Nanobody variants against a TIGR02450 family Trp-rich protein

How does a binder hold a surface where hydrophobic side chains lie among lysines? Covering the hydrocarbon is favourable, but stripping water from a charged amine is costly unless a polar partner takes its place. That is the problem posed by this site on a TIGR02450 family Trp-rich protein from Gammaproteobacteria.

The target sequence is: MNKINPKKLLNSKWTAVTPINKEKHFIISKMQFDEEGIVVVDCCIEAVMSKRAMTINWLDLKDESHWLQGWK

The starting nanobody is: QVQLQESGGGLVQAGGSLRLSCAASERTISIDLMGWYRQAPGKEREFVATILEGGNEDYADSVKGRFTISRDNAKNTVYLQMNSLKPEDTAVYYCAAWRPTKEKFSEYWGQGTQVTVSS

Backbone model:
């Protein structure tokens, strides 16, 4: 599993292990936390090539079969 | 404040070769990802190739085996060697570069260079 700190995810680089529509490289474009700063309430990832953005569950980034940390 | 300038486009017969170059205006910064995209008239801009600072290359299926991307990190310059050109490769070719930082995601595009492949 990828080791991640959600407070450091904004603007971090990610690589899709199995790219769809040639969208391989991504950046975390938005992170929001609850008032206490504990629970992630919004996480958006954006494909570099297309600028297509989508909301994800940030815990999905822990799955090394789908995501690699950094641009690879 | 990075500007990209493409060169090397032109007219070539099918089966021929061209080499495109794209230089970034600022050479003292590290640019994480550079690449080439193309747009034919009436079509959407499509991915051609990208190269990471560390050298990992990616290609569209339609150009694999014919096109080779490379870069010179000291010059912040990316190249596209295009061999075995086909009329279907006719397009405006755009250079692109991406430099994310903790504070900002920076994306840069060149103005494009025309490549025309006649049969």
């Amino acid at each position: 599993m990828n080791k991640i700190n959600p407070k450091k995810l904004l603007n971090s680089k990610w690589t899709a292990v199995t790219p769809i529509n040639k969208e391989k490289h991504f950046i975390i474009s938005k992170m929001q936390f609850d008032e206490e700063g504990i629970v992630v309430v919004d996480c958006c990832i954006e494909a570099v090539m297309s600028k297509r953005a989508m909301t994800i569950n940030w815990l999905d980034l822990k799955d090394e079969s789908h995501w690699l940390q950094g641009w690879k | 404040q990075v500007q990209l300038q493409e060169s090397g486009g032109g007219l070539v017969q099918a089966g021929g070769s061209l080499r495109l170059s794209c230089a970034a205006s600022e050479r003292t910064i590290s640019i994480d990802l550079m690449g080439w995209y193309r747009q034919a008239p009436g079509k959407e801009r499509e991915f051609v190739a990208t190269i990471l600072e560390g050298g990992n290359e990616d290609y569209a299926d339609s150009v694999k085996g014919r096109f080779t991307i490379s870069r010179d990190n000291a010059k912040n310059t990316v190249y596209l060697q295009m061999n075995s050109l086909k009329p279907e490769d006719t397009a405006v070719y755009y250079c692109a570069a991406w430099r994310p930082t903790k504070e900002k995601f920076s994306e840069y595009w060149g103005q494009g260079t025309q490549v025309t492949v006649s049969s």

All structures and binding changes here are computed predictions, not laboratory measurements. Each trial mutates the parent sequence, meaning the best design so far, and is compared with it. Mutations are always in the binder, and numbering runs sequentially along each chain, without an antibody scheme.

Trial 1. We begin in CDR3 with p.Phe105Tyr, which is predicted to bind worse. The phenylalanine rests against the target's Ile27 and Trp71, and tyrosine adds a hydroxyl that may be hard to accommodate there. The variant cannot be placed reliably on the target, so that remains a guess.

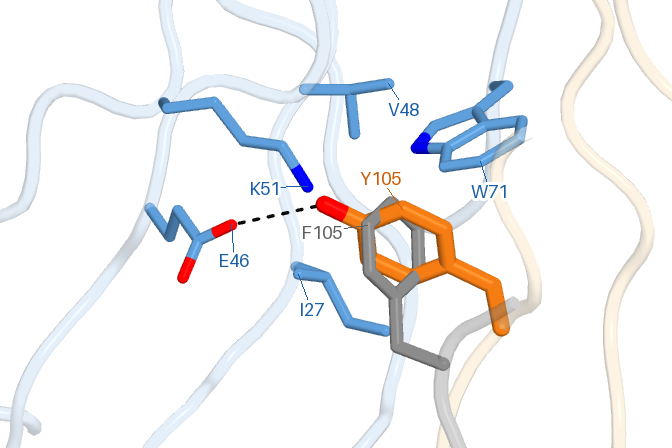
The mutation p.Phe105Tyr, with the old side chain gray, the new one orange, and target residues including Ile27 and Trp71 blue. Dashes in these pictures mark polar contacts in a single prediction; the discussion ignores those that don't recur across predictions.

Trial 2. The pair p.Leu33Asp/p.Leu52Val is predicted to bind worse. Both leucines, in CDR1 and CDR2 respectively, touch the target's Trp71, and Leu52 also meets its Lys72. A carboxylate beside the indole ring could be costly, but the variant's position is uncertain and the two effects cannot be separated.

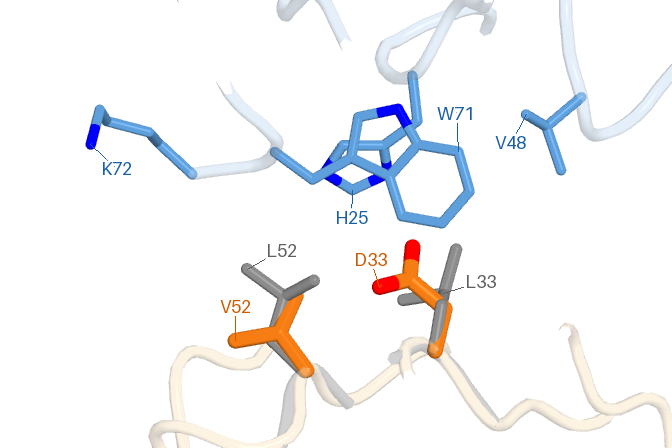
The p.Leu33Asp/p.Leu52Val variant laid onto the parent's pose, near target His25, Trp71 and Lys72.

Trial 3. With p.Asp58Phe/p.Lys102Glu/p.Phe105Tyr, predicted binding is about the same. In the parent sequence, Asp58 of CDR2 forms a salt bridge with target Lys24, and the backbone of Lys102 in CDR3 hydrogen-bonds to target Asn11. Since Tyr105 alone is unfavourable, the other mutations may offset it, though no dependable structure shows how. We keep the starting sequence.

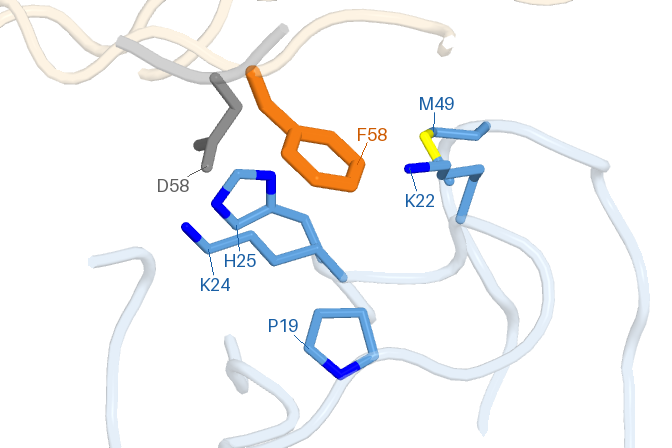
The p.Asp58Phe site with target Pro19, Lys22, Lys24 and Met49.

Trial 4. Next, p.Asp32Pro/p.Glu103Arg/p.Glu107Ala is predicted to bind worse. Asp32 in CDR1 pairs with target Lys13, and Glu107 in CDR3 with target Lys51, while Glu103 only grazes target Asn11. The new arrangement is unresolved, but removing two salt bridges and adding a positive charge plausibly suits a lysine-rich surface poorly.

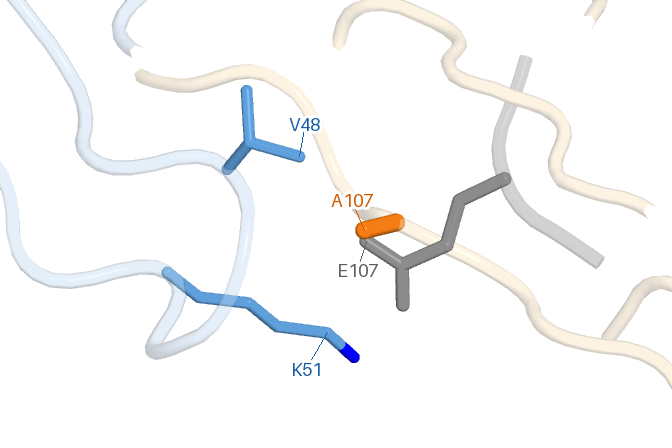
The p.Glu107Ala site beside target Val48 and Lys51.

Trial 5. The combination p.Leu52Val/p.Pro100Ala is predicted to bind far better. Val52 keeps the contacts with target Trp71 and Lys72. In CDR3, Pro100 lies against target Lys13, Ile27 and Trp71; alanine retains only Lys13, but adds a backbone hydrogen bond to it. Replacing proline frees the backbone and restores an amide hydrogen, which may help the loop settle, although neither mutation is tested alone. Elsewhere, binder Asp32 and Asn56 gain packing against target Lys13 and Lys72 respectively, while binder Tyr37 leaves target Met49. Both mutations enter the parent sequence.

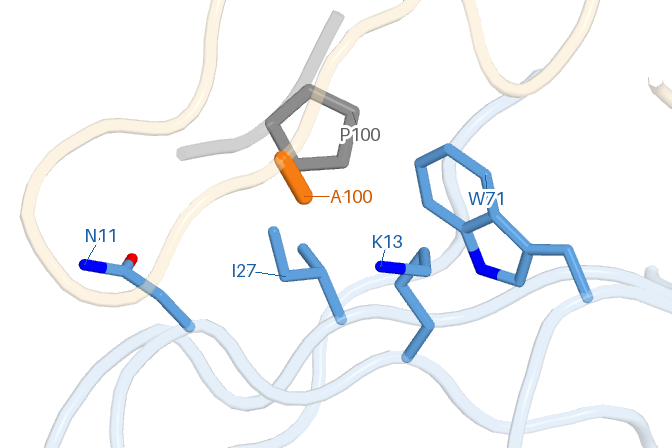
The p.Pro100Ala site among target Asn11, Lys13, Ile27 and Trp71.

Trial 6. For p.Asn56Tyr/p.Thr101His/p.Phe105His, the prediction is far worse binding. Asn56 in CDR2 touches target Lys72, Thr101 in CDR3 brushes target Asn11, and Phe105 covers target Ile27 and Trp71. A smaller, more polar histidine may cover that hydrophobic pair poorly, but three mutations and no trustworthy complex leave the cause open.

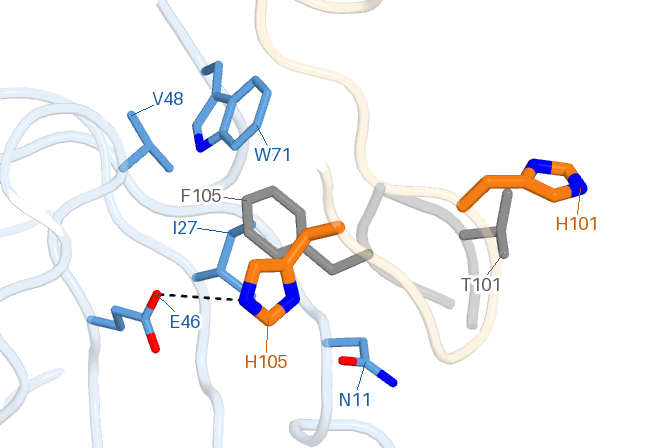
The p.Phe105His and p.Thr101His sites with target Asn11, Ile27 and Trp71.

Trial 7. The variant p.Leu33Thr/p.Glu107Trp is predicted to bind far worse. Threonine offers less hydrocarbon than the leucine lying against target His25 and Trp71, and tryptophan cannot replace the salt bridge to target Lys51. Either loss could matter, and where the new side chains sit is unclear.

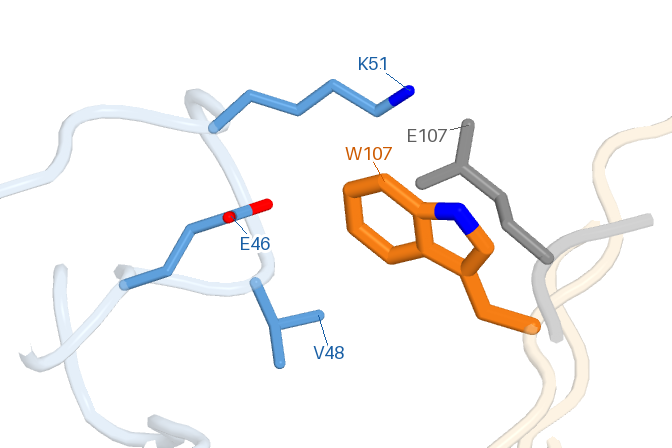
The p.Glu107Trp site near target Glu46, Val48 and Lys51.

Trial 8. On its own, p.Asp58Phe is predicted to bind about as well as the parent sequence. The salt bridge to target Lys24 disappears, and the ring spreads across target Pro19, Lys22, Lys24 and Met49. Lysines have long hydrocarbon stems, so broader packing may repay the lost charge pair. The mutation is not carried forward here.

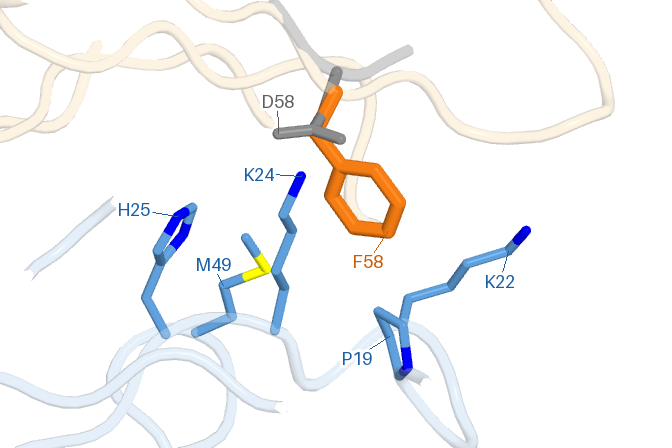
The p.Asp58Phe site among target Pro19, Lys22, Lys24 and Met49.

Trial 9. The single mutation p.Asp32Val is predicted to bind worse. Valine still touches target Trp71, but loses both the packing and the salt bridge with target Lys13. Binder Tyr37 regains target Met49, apparently without making up the difference. This suggests that the acid at position 32 is useful.

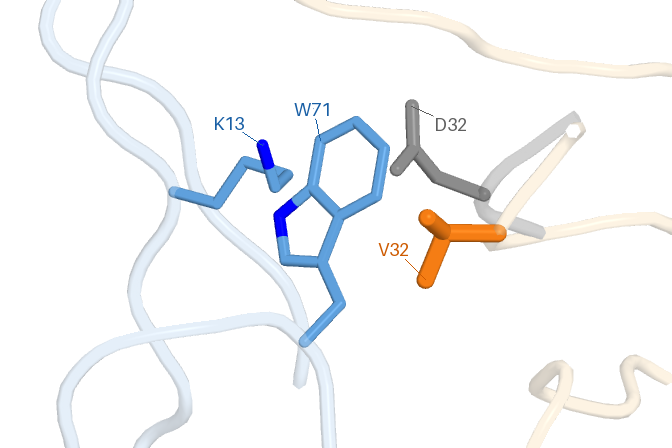
The p.Asp32Val site beside target Lys13 and Trp71.

Trial 10. With p.Ala100Asp, the design is predicted to bind far worse. Alanine sits against target Lys13 and hydrogen-bonds to it through the backbone. An acid near a lysine sounds attractive, but it may lose its water here without reaching the amine. There is no reliable geometry to check that idea.

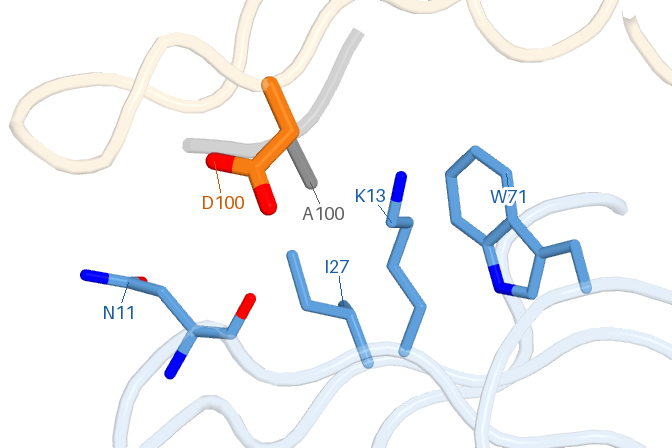
The p.Ala100Asp site with target Asn11, Lys13, Ile27 and Trp71.

Trial 11. Now take p.Asp32Glu/p.Asn56Ser/p.Trp98Asp, which is predicted to bind far worse. It lengthens the acid paired with target Lys13, shortens the side chain on target Lys72, and puts a charge where Trp98 of CDR3 covers target Val48 and Trp71. That last change looks chemically costly, but it is not isolated, and the binding mode is uncertain.

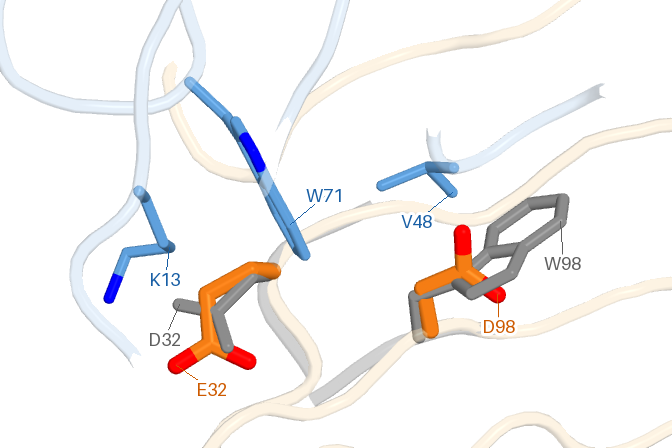
The p.Asp32Glu and p.Trp98Asp sites, superimposed on the parent's pose, with target Lys13, Val48 and Trp71.

Trial 12. The set p.Asp58Phe/p.Trp98Tyr/p.Lys102Glu is predicted to bind better. Phe58 again trades a salt bridge for broad packing, Tyr98 keeps target Val48 and Trp71, and Glu102 keeps the backbone bond to target Asn11. In the binder's framework, Tyr37 and Asp61 gain packing on target Met49 and Lys22 respectively. Phe58 alone is neutral, so the gain probably involves the other mutations, perhaps the charge reversal near so many lysines. All three join the parent sequence.

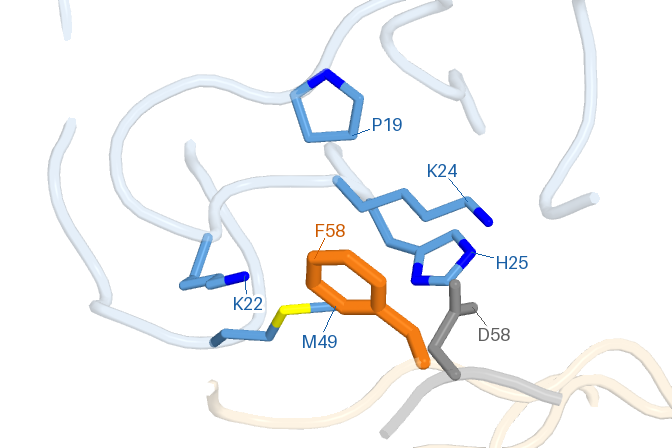
The p.Asp58Phe site with target Pro19, Lys22, Lys24, His25 and Met49.

Trial 13. For p.Leu33Lys/p.Phe58His, predicted binding is far worse. Lysine brings a positive charge to the position facing target His25 and Trp71, while histidine offers less hydrophobic surface to the patch around target Pro19 and Met49. Both may weaken packing, although no convincing complex emerges.

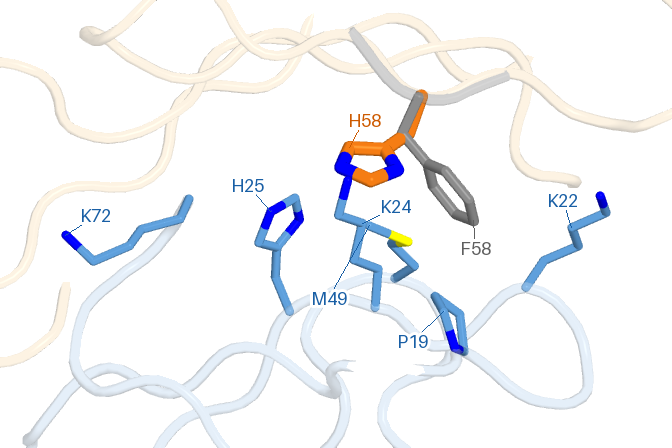
The p.Phe58His site, overlaid on the parent's pose, near target Pro19, Lys22, Lys24 and Met49.

Trial 14. The triple p.Val52Asp/p.Asn56Asp/p.Phe58Glu is predicted to bind far worse. All three CDR2 positions touch target lysines in the parent sequence, but Val52 also meets target His25 and Trp71, and Phe58 target Pro19 and Met49. The variant's placement is doubtful; presumably the clustered acids sacrifice packing and may repel one another.

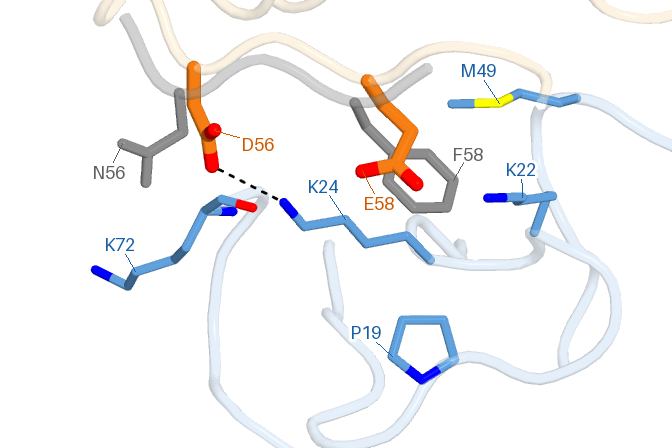
The p.Phe58Glu and p.Asn56Asp sites with target Lys22, Lys24, Met49 and Lys72.

Trial 15. Taken alone, p.Asn56Tyr is predicted to bind worse. Tyrosine touches target Lys72 just as asparagine does, so the larger ring finds no new partner. Binder Asp61 also loses its packing against target Lys22, which may reflect a small shift across the interface.

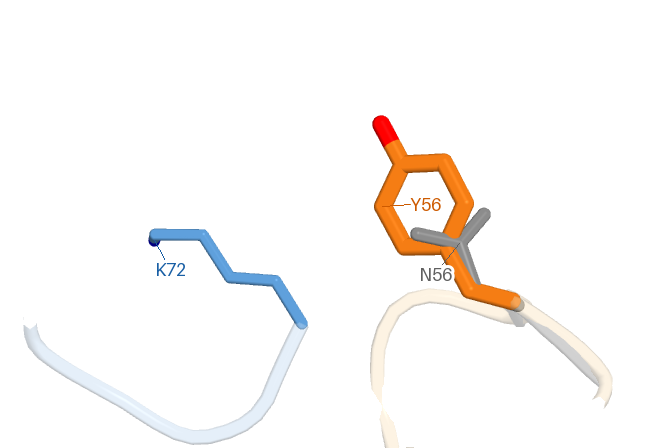
The p.Asn56Tyr site beside target Lys72.

Trial 16. The mutation p.Tyr98Asn leaves predicted binding essentially unchanged. Asparagine keeps target Trp71 and loses target Val48, which binder Leu33 now touches. An aromatic ring therefore seems dispensable here, perhaps because the leucine compensates. The parent sequence keeps Tyr98.

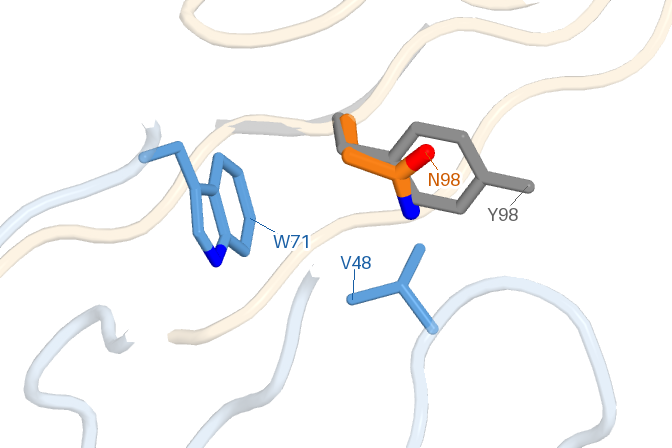
The p.Tyr98Asn site with target Val48 and Trp71.

Trial 17. Together, p.Phe58Tyr/p.Glu102Trp give a design predicted to bind worse. Tyr58 keeps the same neighbours, and Trp102 preserves the backbone bond to target Asn11. Binder Glu103 adds its own backbone bond there, while binder Asp61 loses packing on target Lys22. These contacts do not readily explain the result; the added hydroxyl or the lost negative charge might.

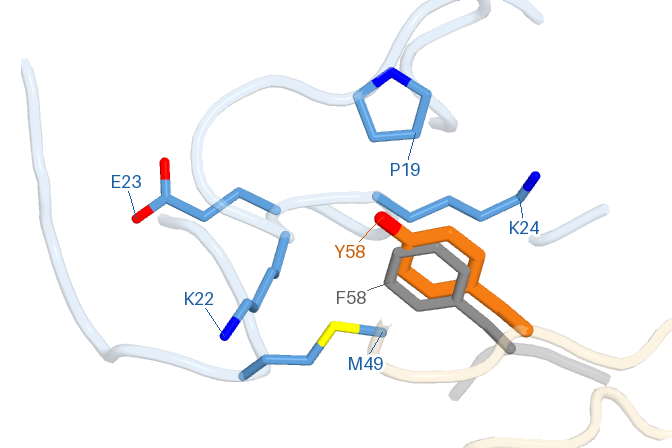
The p.Phe58Tyr site among target Pro19, Lys22, Glu23, Lys24 and Met49.

Trial 18. We return to p.Phe105Tyr, which is now predicted to bind better. The ring still lies against target Ile27 and Trp71, and binder Glu107 gains packing against its salt-bridge partner, target Lys51. The same mutation is unfavourable in trial 1, so the intervening changes may have altered how CDR3 accommodates the hydroxyl. It is carried forward.

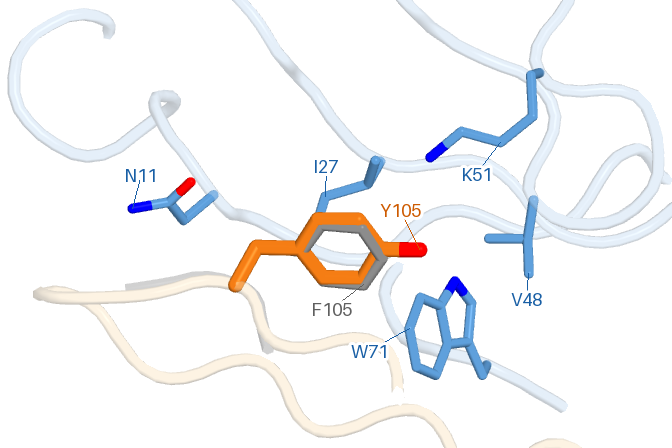
The p.Phe105Tyr site with target Ile27, Val48, Lys51 and Trp71.

The best design overall comes from trial 18. It carries p.Leu52Val/p.Asp58Phe/p.Trp98Tyr/p.Pro100Ala/p.Lys102Glu/p.Phe105Tyr and is predicted to bind far better than the start, with a confidently modelled interface.

Its sequence is: QVQLQESGGGLVQAGGSLRLSCAASERTISIDLMGWYRQAPGKEREFVATIVEGGNEFYADSVKGRFTISRDNAKNTVYLQMNSLKPEDTAVYYCAAYRATEEKYSEYWGQGTQVTVSS

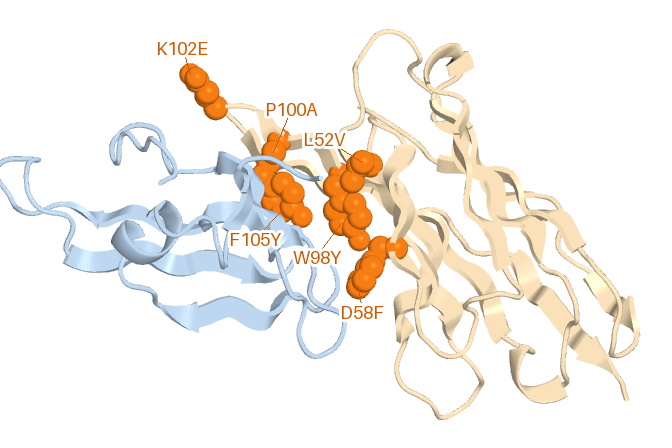
The whole final complex, with the target pale blue, the binder pale orange, and side chains that differ from the start as orange spheres.

So what does this target want? The predictions favour uncharged packing around its Trp71, supplied by binder Leu33, Val52, Tyr98 and Tyr105. Position 98 also tolerates asparagine, and the choice between phenylalanine and tyrosine at 105 depends on the surrounding sequence. A second patch, spanning target Pro19, Lys22, Lys24 and Met49, is covered by binder Phe58 together with framework Tyr37 and Phe47.

Around that packing, the favoured design pairs acids with particular lysines: binder Asp32, Asp61, Glu102 and Glu107 meet target Lys13, Lys22, Lys8 and Lys51 respectively. The backbones of binder Tyr59, Ala100 and Glu102 add hydrogen bonds, with a small, neutral side chain favoured at 100 and asparagine preferred to tyrosine at 56.

The predictions argue against removing the acid at 32 or adding one at 100. On the weaker evidence of combined mutations, they also disfavour polar residues at 33, losing the acid at 107, and crowding CDR2 with carboxylates. Negative charge appears useful where it can reach a lysine while leaving the hydrophobic packing intact.